# Substitutions in a nanobody designed against a Pseudacidovorax nucleoside phosphorylase

The target was pyrimidine/purine nucleoside phosphorylase from Pseudacidovorax.

Target sequence: MSIQKTLDGVSVATSANVYFDGKCVSHGVTLADGRKCTVGVILPASLTFNTGAPEIMEGTAGSCEYRLDGESEWKRSAAGEKFNIPGNSKFEIRVSGEPYSYICHFG

Starting nanobody, numbered sequentially along the chain: EVQLVESGGGLVQPGRSLTLSCAASGFPFSPYEMGWYRQAPGKQRELVAAIIKNIIVYADSVKGRFTISRDNAKNSIYLQMNSLRPEDTALYYCAANGAGETRRYWGQGTQVTVSS

Structure prediction before any mutation:
């Protein structure tokens, strides 16, 4: 598996999104073709994300566990791995120990 | 002036449910982080659940039993509390803070008592 280390030729929103006293921090990114993603980090915490458009979470450092809506089993995702989330849904993510870094791709 | 008004507390038996409501005014509701905190006698106030934009956090002790929700049209948040236990007994506060800010505004609180 390979880890995405850089995004080249992009525009980065310099104002950070800071949630829950810094447990989740991200920056919005616009790719060269106009598509949007976010680059961020989740510190040890358990969060629930609601989705509008479908999303792909791509790990770039650390690991997390996640559980899609309606599923009973937790799955693990590490750096270099991706997981898909349906649109108009939700997922749980939990991070323990090391921070989890990611790129979140939309739709 | 910021106002946060909680309601829905009461005395209930273990295993039952309650819904708390918080009506907010005096700030731009949509961009604010909103949350529920609780304080039992002799203990520190602790986070129960919080919501901002599409992201929710829960305390481990309530996960799977409590659900926070928000209605931007009514400037309100709610806490659905299912499978209540005696250890959930506390004064529950609605809280609000601007995005990225640690300073919080607080309501007066609503008492939840879980006892047989």
């Amino acid at each position: 598996m390979s880890i995405q280390k850089t995004l080249d030729g992009v525009s980065v929103a310099t104002s950070a999104n800071v949630y829950f006293d810094g447990k989740c921090v991200s920056h919005g990114v616009t790719l060269a073709d106009g598509r949007k993603c976010t680059v961020g980090v989740i510190l040890p915490a358990s969060l629930t994300f609601n989705t509008g458009a479908p999303e792909i979470m791509e790990g770039t450092a650390g690991s997390c566990e996640y559980r899609l809506d309606g599923e009973s089993e937790w799955k693990r995702s590490a750096a270099g791995e991706k997981f898909n989330i349906p649109g108009n849904s939700k997922f749980e993510i939990r991070v323990s120990g090391e921070p989890y870094s990611y790129i979140c791709h939309f739709g | 002036e910021v106002q946060l008004v909680e309601s829905g507390g009461g005395l209930v038996q273990p295993g039952r449910s309650l819904t708390l409501s918080c009506a907010a005014s005096g700030f731009p509701f949509s961009p604010y982080e909103m949350g529920w905190y609780r304080q039992a006698p002799g203990k520190q106030r602790e986070l129960v659940a919080a919501i901002i934009k599409n992201i929710i956090v829960y305390a481990d002790s309530v996960k799977g039993r409590f659900t926070i929700s928000r209605d931007n049209a009514k400037n309100s948040i709610y806490l659905q509390m299912n499978s209540l236990r005696p250890e959930d007994t506390a004064l529950y506060y609605c809280a609000a803070n601007g995005a990225g800010e640690t300073r919080r505004y607080w309501g007066q609180g609503t008492q939840v008592t879980v006892s047989s």

All structures and binding changes described here were computational predictions, not laboratory measurements.

## 1. Ile55 to Asn and Ile56 to Ser

In silico, the affinity of the design with Ile55 to Asn and Ile56 to Ser declined sharply relative to the starting nanobody, which remained the template. In the binder's CDR2, Ile55 had nestled among target Tyr19, Phe20, Leu47 and Phe49, while Ile56 had paired backbones with target Thr48. The variant could not be placed reliably. A polar amide probably suited that hydrophobic patch poorly, although serine may have contributed.

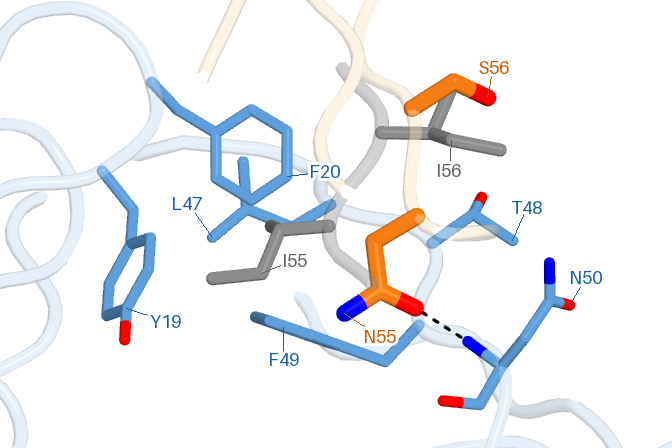
Ile55 to Asn and Ile56 to Ser, with old side chains gray, new ones orange, and target residues including Tyr19, Phe20 and Thr48 blue. The close-ups each come from a single predicted structure, whose polar contacts are dashed; the text follows the consensus of the predictions, so the two can differ.

## 2. Ile52 to Lys

The modelled interaction between the target and the Ile52 to Lys design benefited greatly. The CDR2 isoleucine had rested against target Tyr19 and Phe20. Lysine kept the Tyr19 contact and added a hydrogen bond to the backbone of target Val18. Its long hydrocarbon stem and amino tip apparently suited a site offering both a ring and a backbone partner. This design became the template.

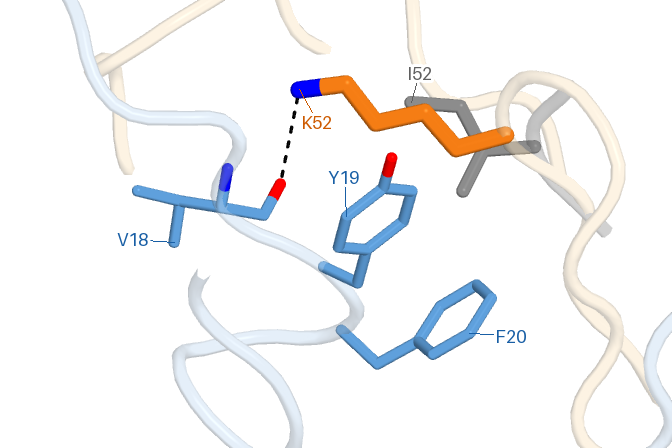
Ile52 to Lys beside target Val18, Tyr19 and Phe20.

## 3. Lys53 to Thr and Ile56 to Thr

In this binder, Lys53 to Thr with Ile56 to Thr greatly reduced predicted binding and left the binding mode uncertain. In the template, Lys53 lay against target Tyr19 and hydrogen-bonded to Asn17, and Ile56 bonded through its backbone to target Thr48. Threonine may have lacked lysine's reach, but the two effects could not be separated. Neither substitution was kept.

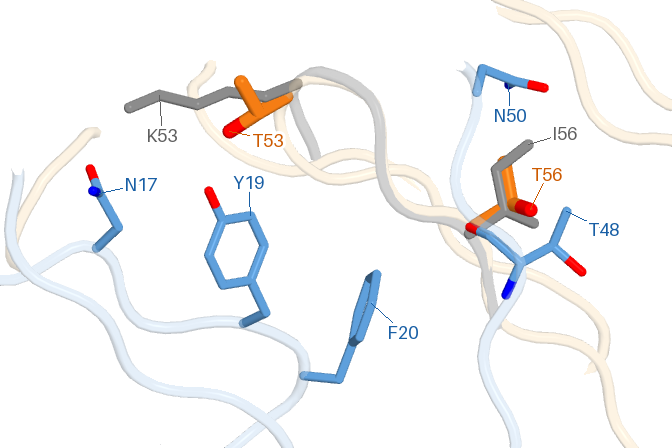
Lys53 to Thr and Ile56 to Thr, overlaid on the template's pose near target Asn17, Tyr19 and Thr48.

## 4. Glu33 to Ser and Lys52 to Leu

For Glu33 to Ser with Lys52 to Leu, computed binding deteriorated severely, so the template stood. Glu33, in CDR1, had touched target Phe20 and hydrogen-bonded to its backbone, while Lys52 had bonded to target Val18. No dependable complex emerged. Serine is short and leucine has no polar tip, so both bonds were plausibly lost.

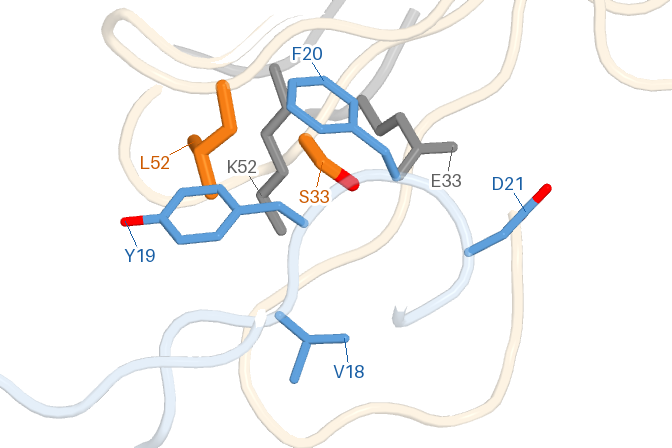
Glu33 to Ser and Lys52 to Leu beside target Val18, Tyr19, Phe20 and Asp21.

## 5. Ile51 to Glu

Predicted affinity following Ile51 to Glu turned out lower, and the substitution was dropped. Both side chains only grazed target Phe20 from this CDR2 position, yet binder Asn54 lost a hydrogen bond to the backbone of target Asn50. The cost may have been indirect, with the new charge unsettling the loop.

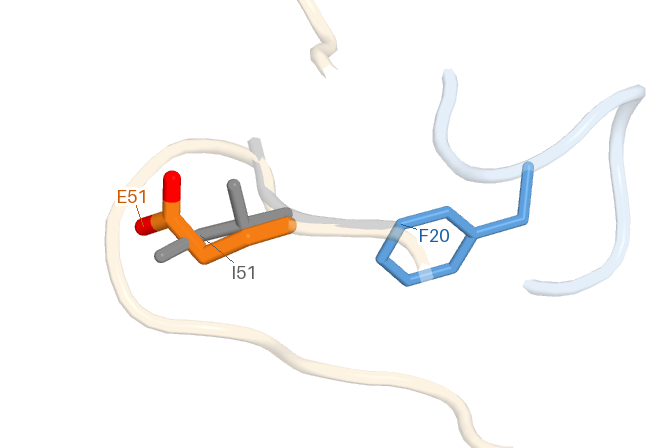
Ile51 to Glu near target Phe20.

## 6. Val57 to Gly and Arg104 to Lys

Applied to the template, Val57 to Gly with Arg104 to Lys strongly disfavored modelled binding and was not retained. In CDR3, lysine preserved arginine's salt bridge to target Asp21. In CDR2, valine had fitted against target Phe20 and Leu47, which glycine scarcely reached.

The binder's own Leu47 gained contact with target Phe20 and Asp21, but binder Glu33 stopped packing against Phe20, and binder Lys53 let go of target Asn17 and Tyr19. Removing the valine side chain seemed the likelier cause, though it was not tested alone.

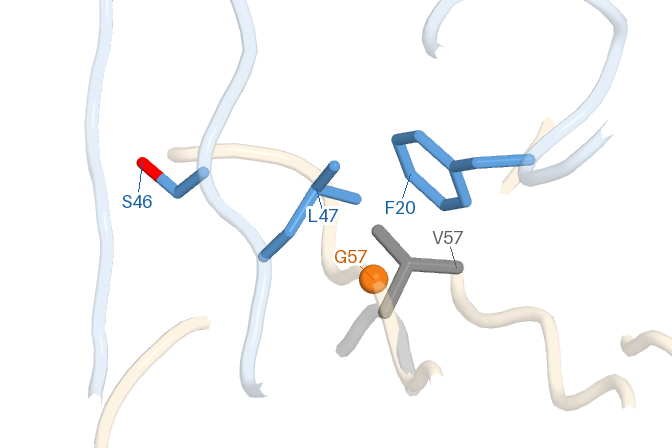
Val57 to Gly beside target Phe20, Ser46 and Leu47.

## 7. Glu33 to Tyr

In silico, the Glu33 to Tyr design's affinity fell far below the template's, and its placement was unreliable. Glutamate had fitted against target Phe20 and bonded to its backbone, an arrangement that a bulky, rigid ring probably could not reproduce. Glu33 stayed.

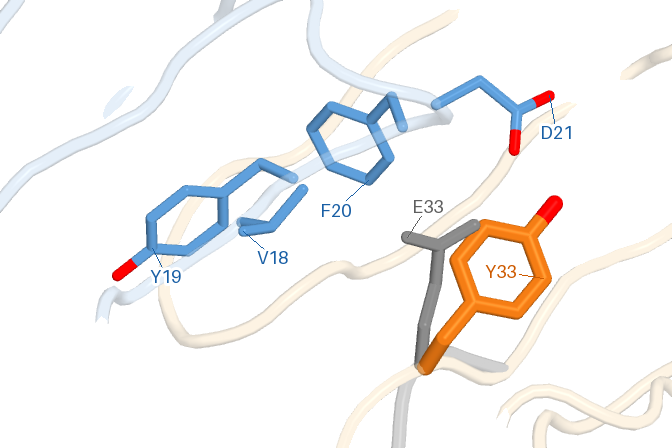
Glu33 to Tyr, overlaid on the template's pose near target Tyr19, Phe20 and Asp21.

## 8. Pro31 to Lys and Asn97 to Arg

With Pro31 to Lys and Asn97 to Arg, the predicted interaction was essentially unaffected. Position 31, in CDR1, made no lasting target contact before or after. In CDR3, Arg97 formed a salt bridge with target Asp21 where asparagine had lacked a steady partner, and binder Lys52 gained contact with target Phe20. Since binder Arg104 already paired with Asp21, another positive charge perhaps added little. The template was unchanged.

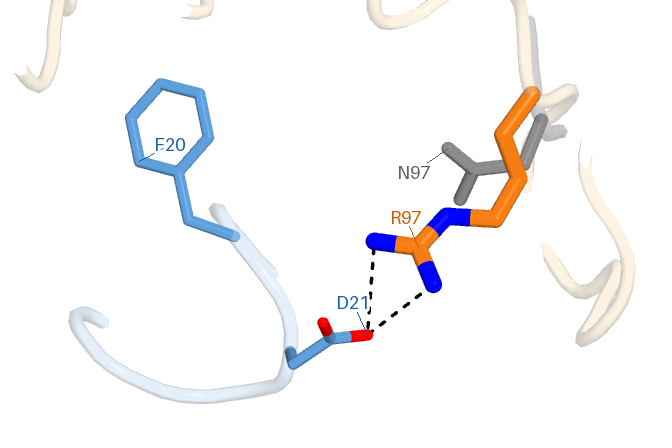
Asn97 to Arg beside target Phe20 and Asp21.

## 9. Lys52 to Pro

In this binder, Lys52 to Pro cut predicted binding drastically, leaving no trustworthy model of the complex. Proline could not supply lysine's hydrogen bond to target Val18, and it may also have lost the contact with target Tyr19 or distorted CDR2. Lysine was retained.

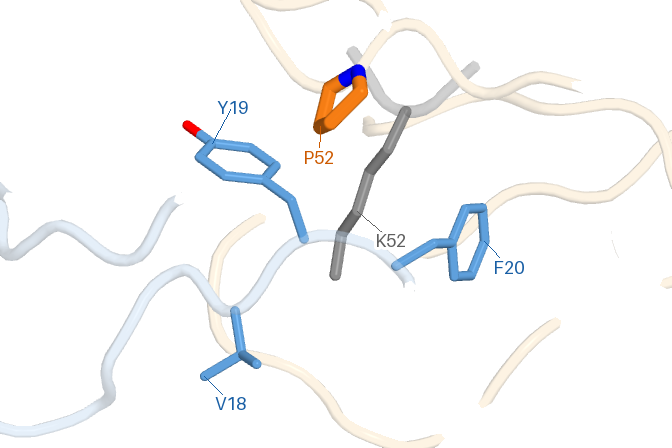
Lys52 to Pro beside target Val18, Tyr19 and Phe20.

## 10. Ile56 to Glu and Val57 to Asp

For Ile56 to Glu with Val57 to Asp, computed binding improved relative to the template. Glu56 kept the backbone pairing with target Thr48 and added a hydrogen bond to Asn50. Asp57 preserved valine's contacts with target Phe20 and Leu47 while forming a salt bridge to Lys23. Nearby, binder Lys52 met target Phe20, and the backbone of binder Asn54 gained a bond to target Asn50.

Both acids added polar partners without giving up existing contacts, which likely explained the gain, though neither could be credited alone. Both entered the template.

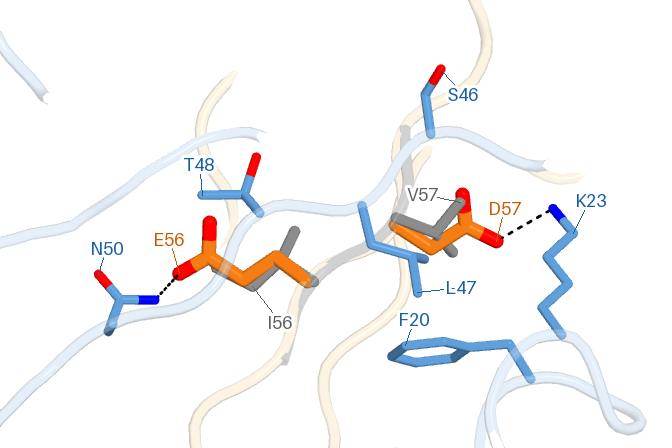
Ile56 to Glu and Val57 to Asp beside target Phe20, Lys23, Leu47, Thr48 and Asn50.

## 11. Ala50 to Val and Glu56 to Gln

Expected affinity following Ala50 to Val and Glu56 to Gln turned out far lower, with no well-defined complex, and neither was kept. Ala50, in CDR2, had sat against target Phe20, where a branched side chain might not fit. Glutamine could in principle retain glutamate's bonds to target Thr48 and Asn50, making valine the stronger suspect.

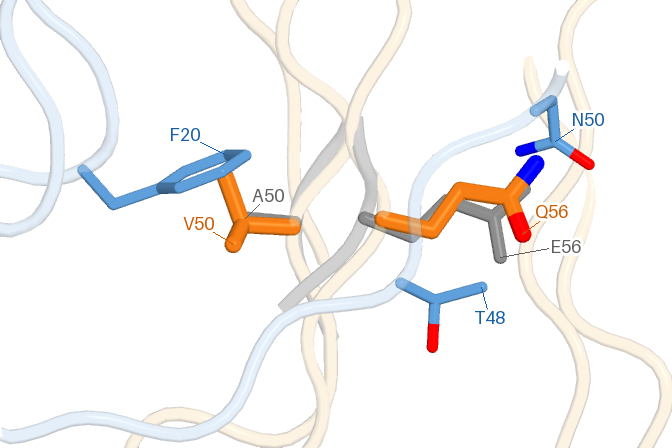
Ala50 to Val and Glu56 to Gln, overlaid on the template's pose near target Phe20, Thr48 and Asn50.

## 12. Ala99 to Asn

Applied to the template, Ala99 to Asn favored predicted binding and was carried forward. The CDR3 alanine had made no consistent contact, whereas asparagine hydrogen-bonded to the backbone of target Ala16 and Val18. These bonds, well suited to an amide, apparently outweighed any repulsion from binder Glu33, now close to the similarly charged target Asp21.

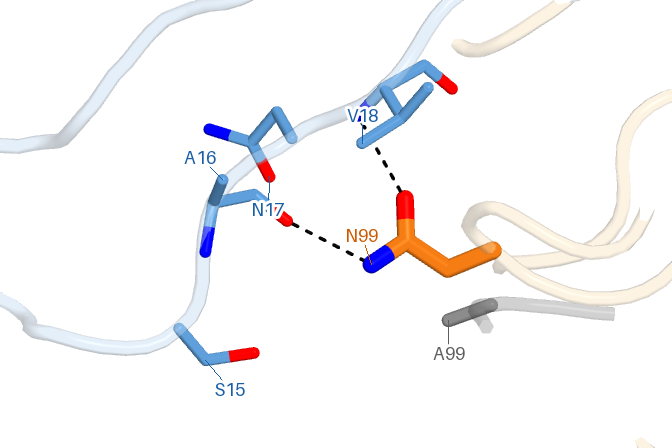
Ala99 to Asn beside target Ser15, Ala16, Asn17 and Val18.

## 13. Asn54 to Pro

In silico, the Asn54 to Pro design's affinity declined steeply, and its position on the target was unresolved. Asn54, in CDR2, had lain against target Asn50 and bonded to it through both backbone and side chain. Proline has neither a backbone NH nor a polar side chain, so it probably dismantled this network. The template kept asparagine.

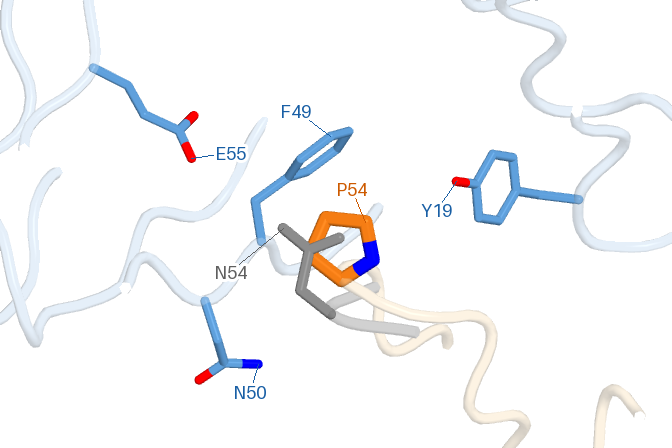
Asn54 to Pro, overlaid on the template's pose near target Tyr19, Phe49 and Asn50.

## 14. Ala50 to Phe

The modelled interaction between the target and the Ala50 to Phe design suffered badly, and the design was set aside. No reliable contacts could be read, but a large ring probably crowded target Phe20 where alanine's methyl group had fitted.

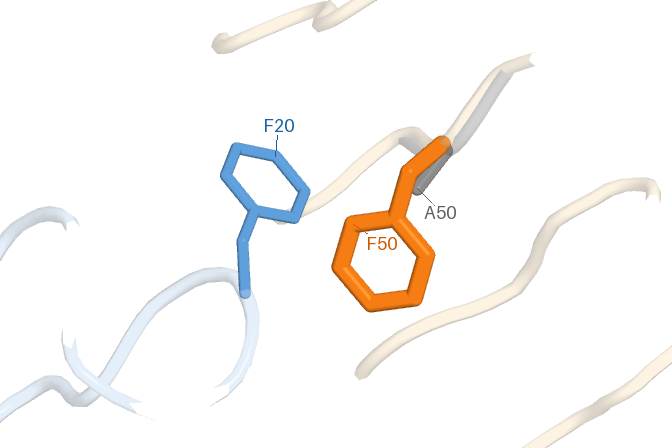
Ala50 to Phe, overlaid on the template's pose near target Phe20.

## 15. Lys53 to Phe and Asn99 to Trp

In this binder, Lys53 to Phe with Asn99 to Trp markedly reduced computed binding and gave no convincing complex. Lys53 had leaned on target Tyr19, and Asn99 had bonded to target Ala16 and Val18. Either ring may have been too bulky, and tryptophan was unlikely to reproduce the amide's bonds. Both substitutions were discarded.

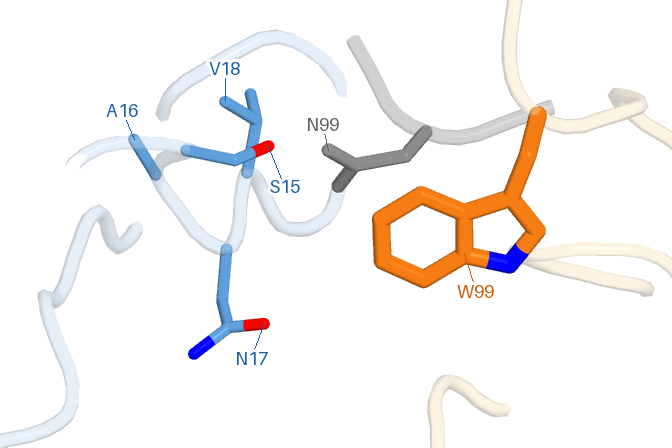
Asn99 to Trp, overlaid on the template's pose near target Ala16, Asn17 and Val18.

## 16. Ala50 to Val

For Ala50 to Val alone, predicted binding deteriorated severely, with no settled placement, and alanine remained. Valine was therefore sufficient for a loss like that in design 11, although glutamine's own effect stayed unknown. Together with the phenylalanine result, this suggested very little spare room against target Phe20.

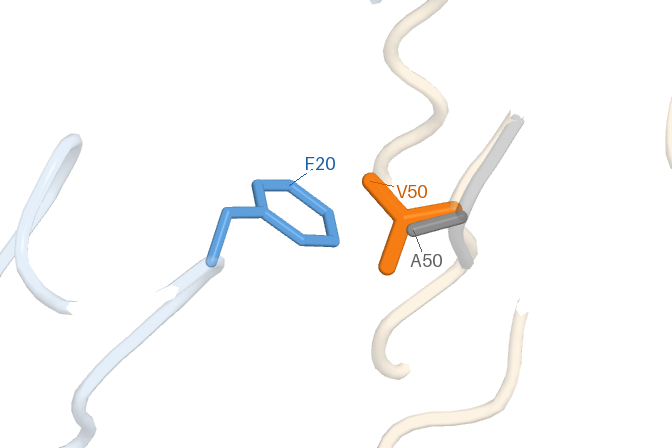
Ala50 to Val, overlaid on the template's pose near target Phe20.

## What the predictions favored

Design 12 was the best overall, combining Ile52 to Lys, Ile56 to Glu, Val57 to Asp and Ala99 to Asn. Its interface was modelled with confidence, and its predicted binding far exceeded that of the starting nanobody.

Final sequence: EVQLVESGGGLVQPGRSLTLSCAASGFPFSPYEMGWYRQAPGKQRELVAAIKKNIEDYADSVKGRFTISRDNAKNSIYLQMNSLRPEDTALYYCAANGNGETRRYWGQGTQVTVSS

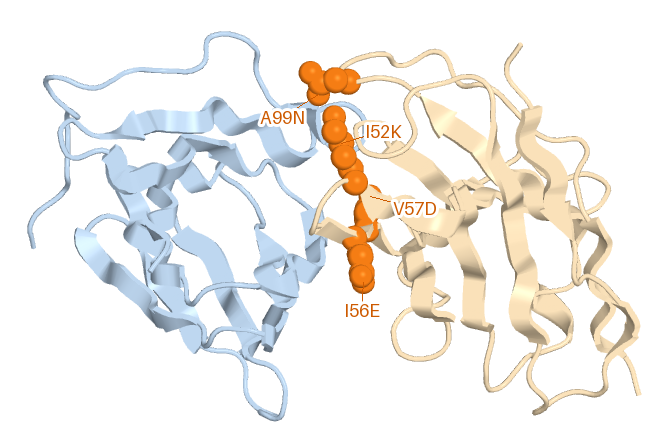
The whole final complex, with the target pale blue, the binder pale orange and side chains that differ from the start as orange spheres.

The predictions favored a close fit around target Tyr19 and Phe20, provided mainly by the binder's CDR2, with a small Ala50 and probably a hydrophobic Ile55 and a long Lys53. Around this core, they favored polar side chains that reached the target's backbone, namely binder Glu33, Lys52, Asn54 and Asn99. The acidic pair at binder positions 56 and 57 suited target Asn50 and Lys23, while a positive charge at binder position 104 appeared enough for target Asp21.

They argued against extra bulk at binder position 50, tyrosine at 33, glutamate at 51 and proline at 52 or 54. Less certainly, because the substitutions came in pairs, they also disfavored a polar residue at 55, glycine at 57 and aromatic rings at 53 and 99.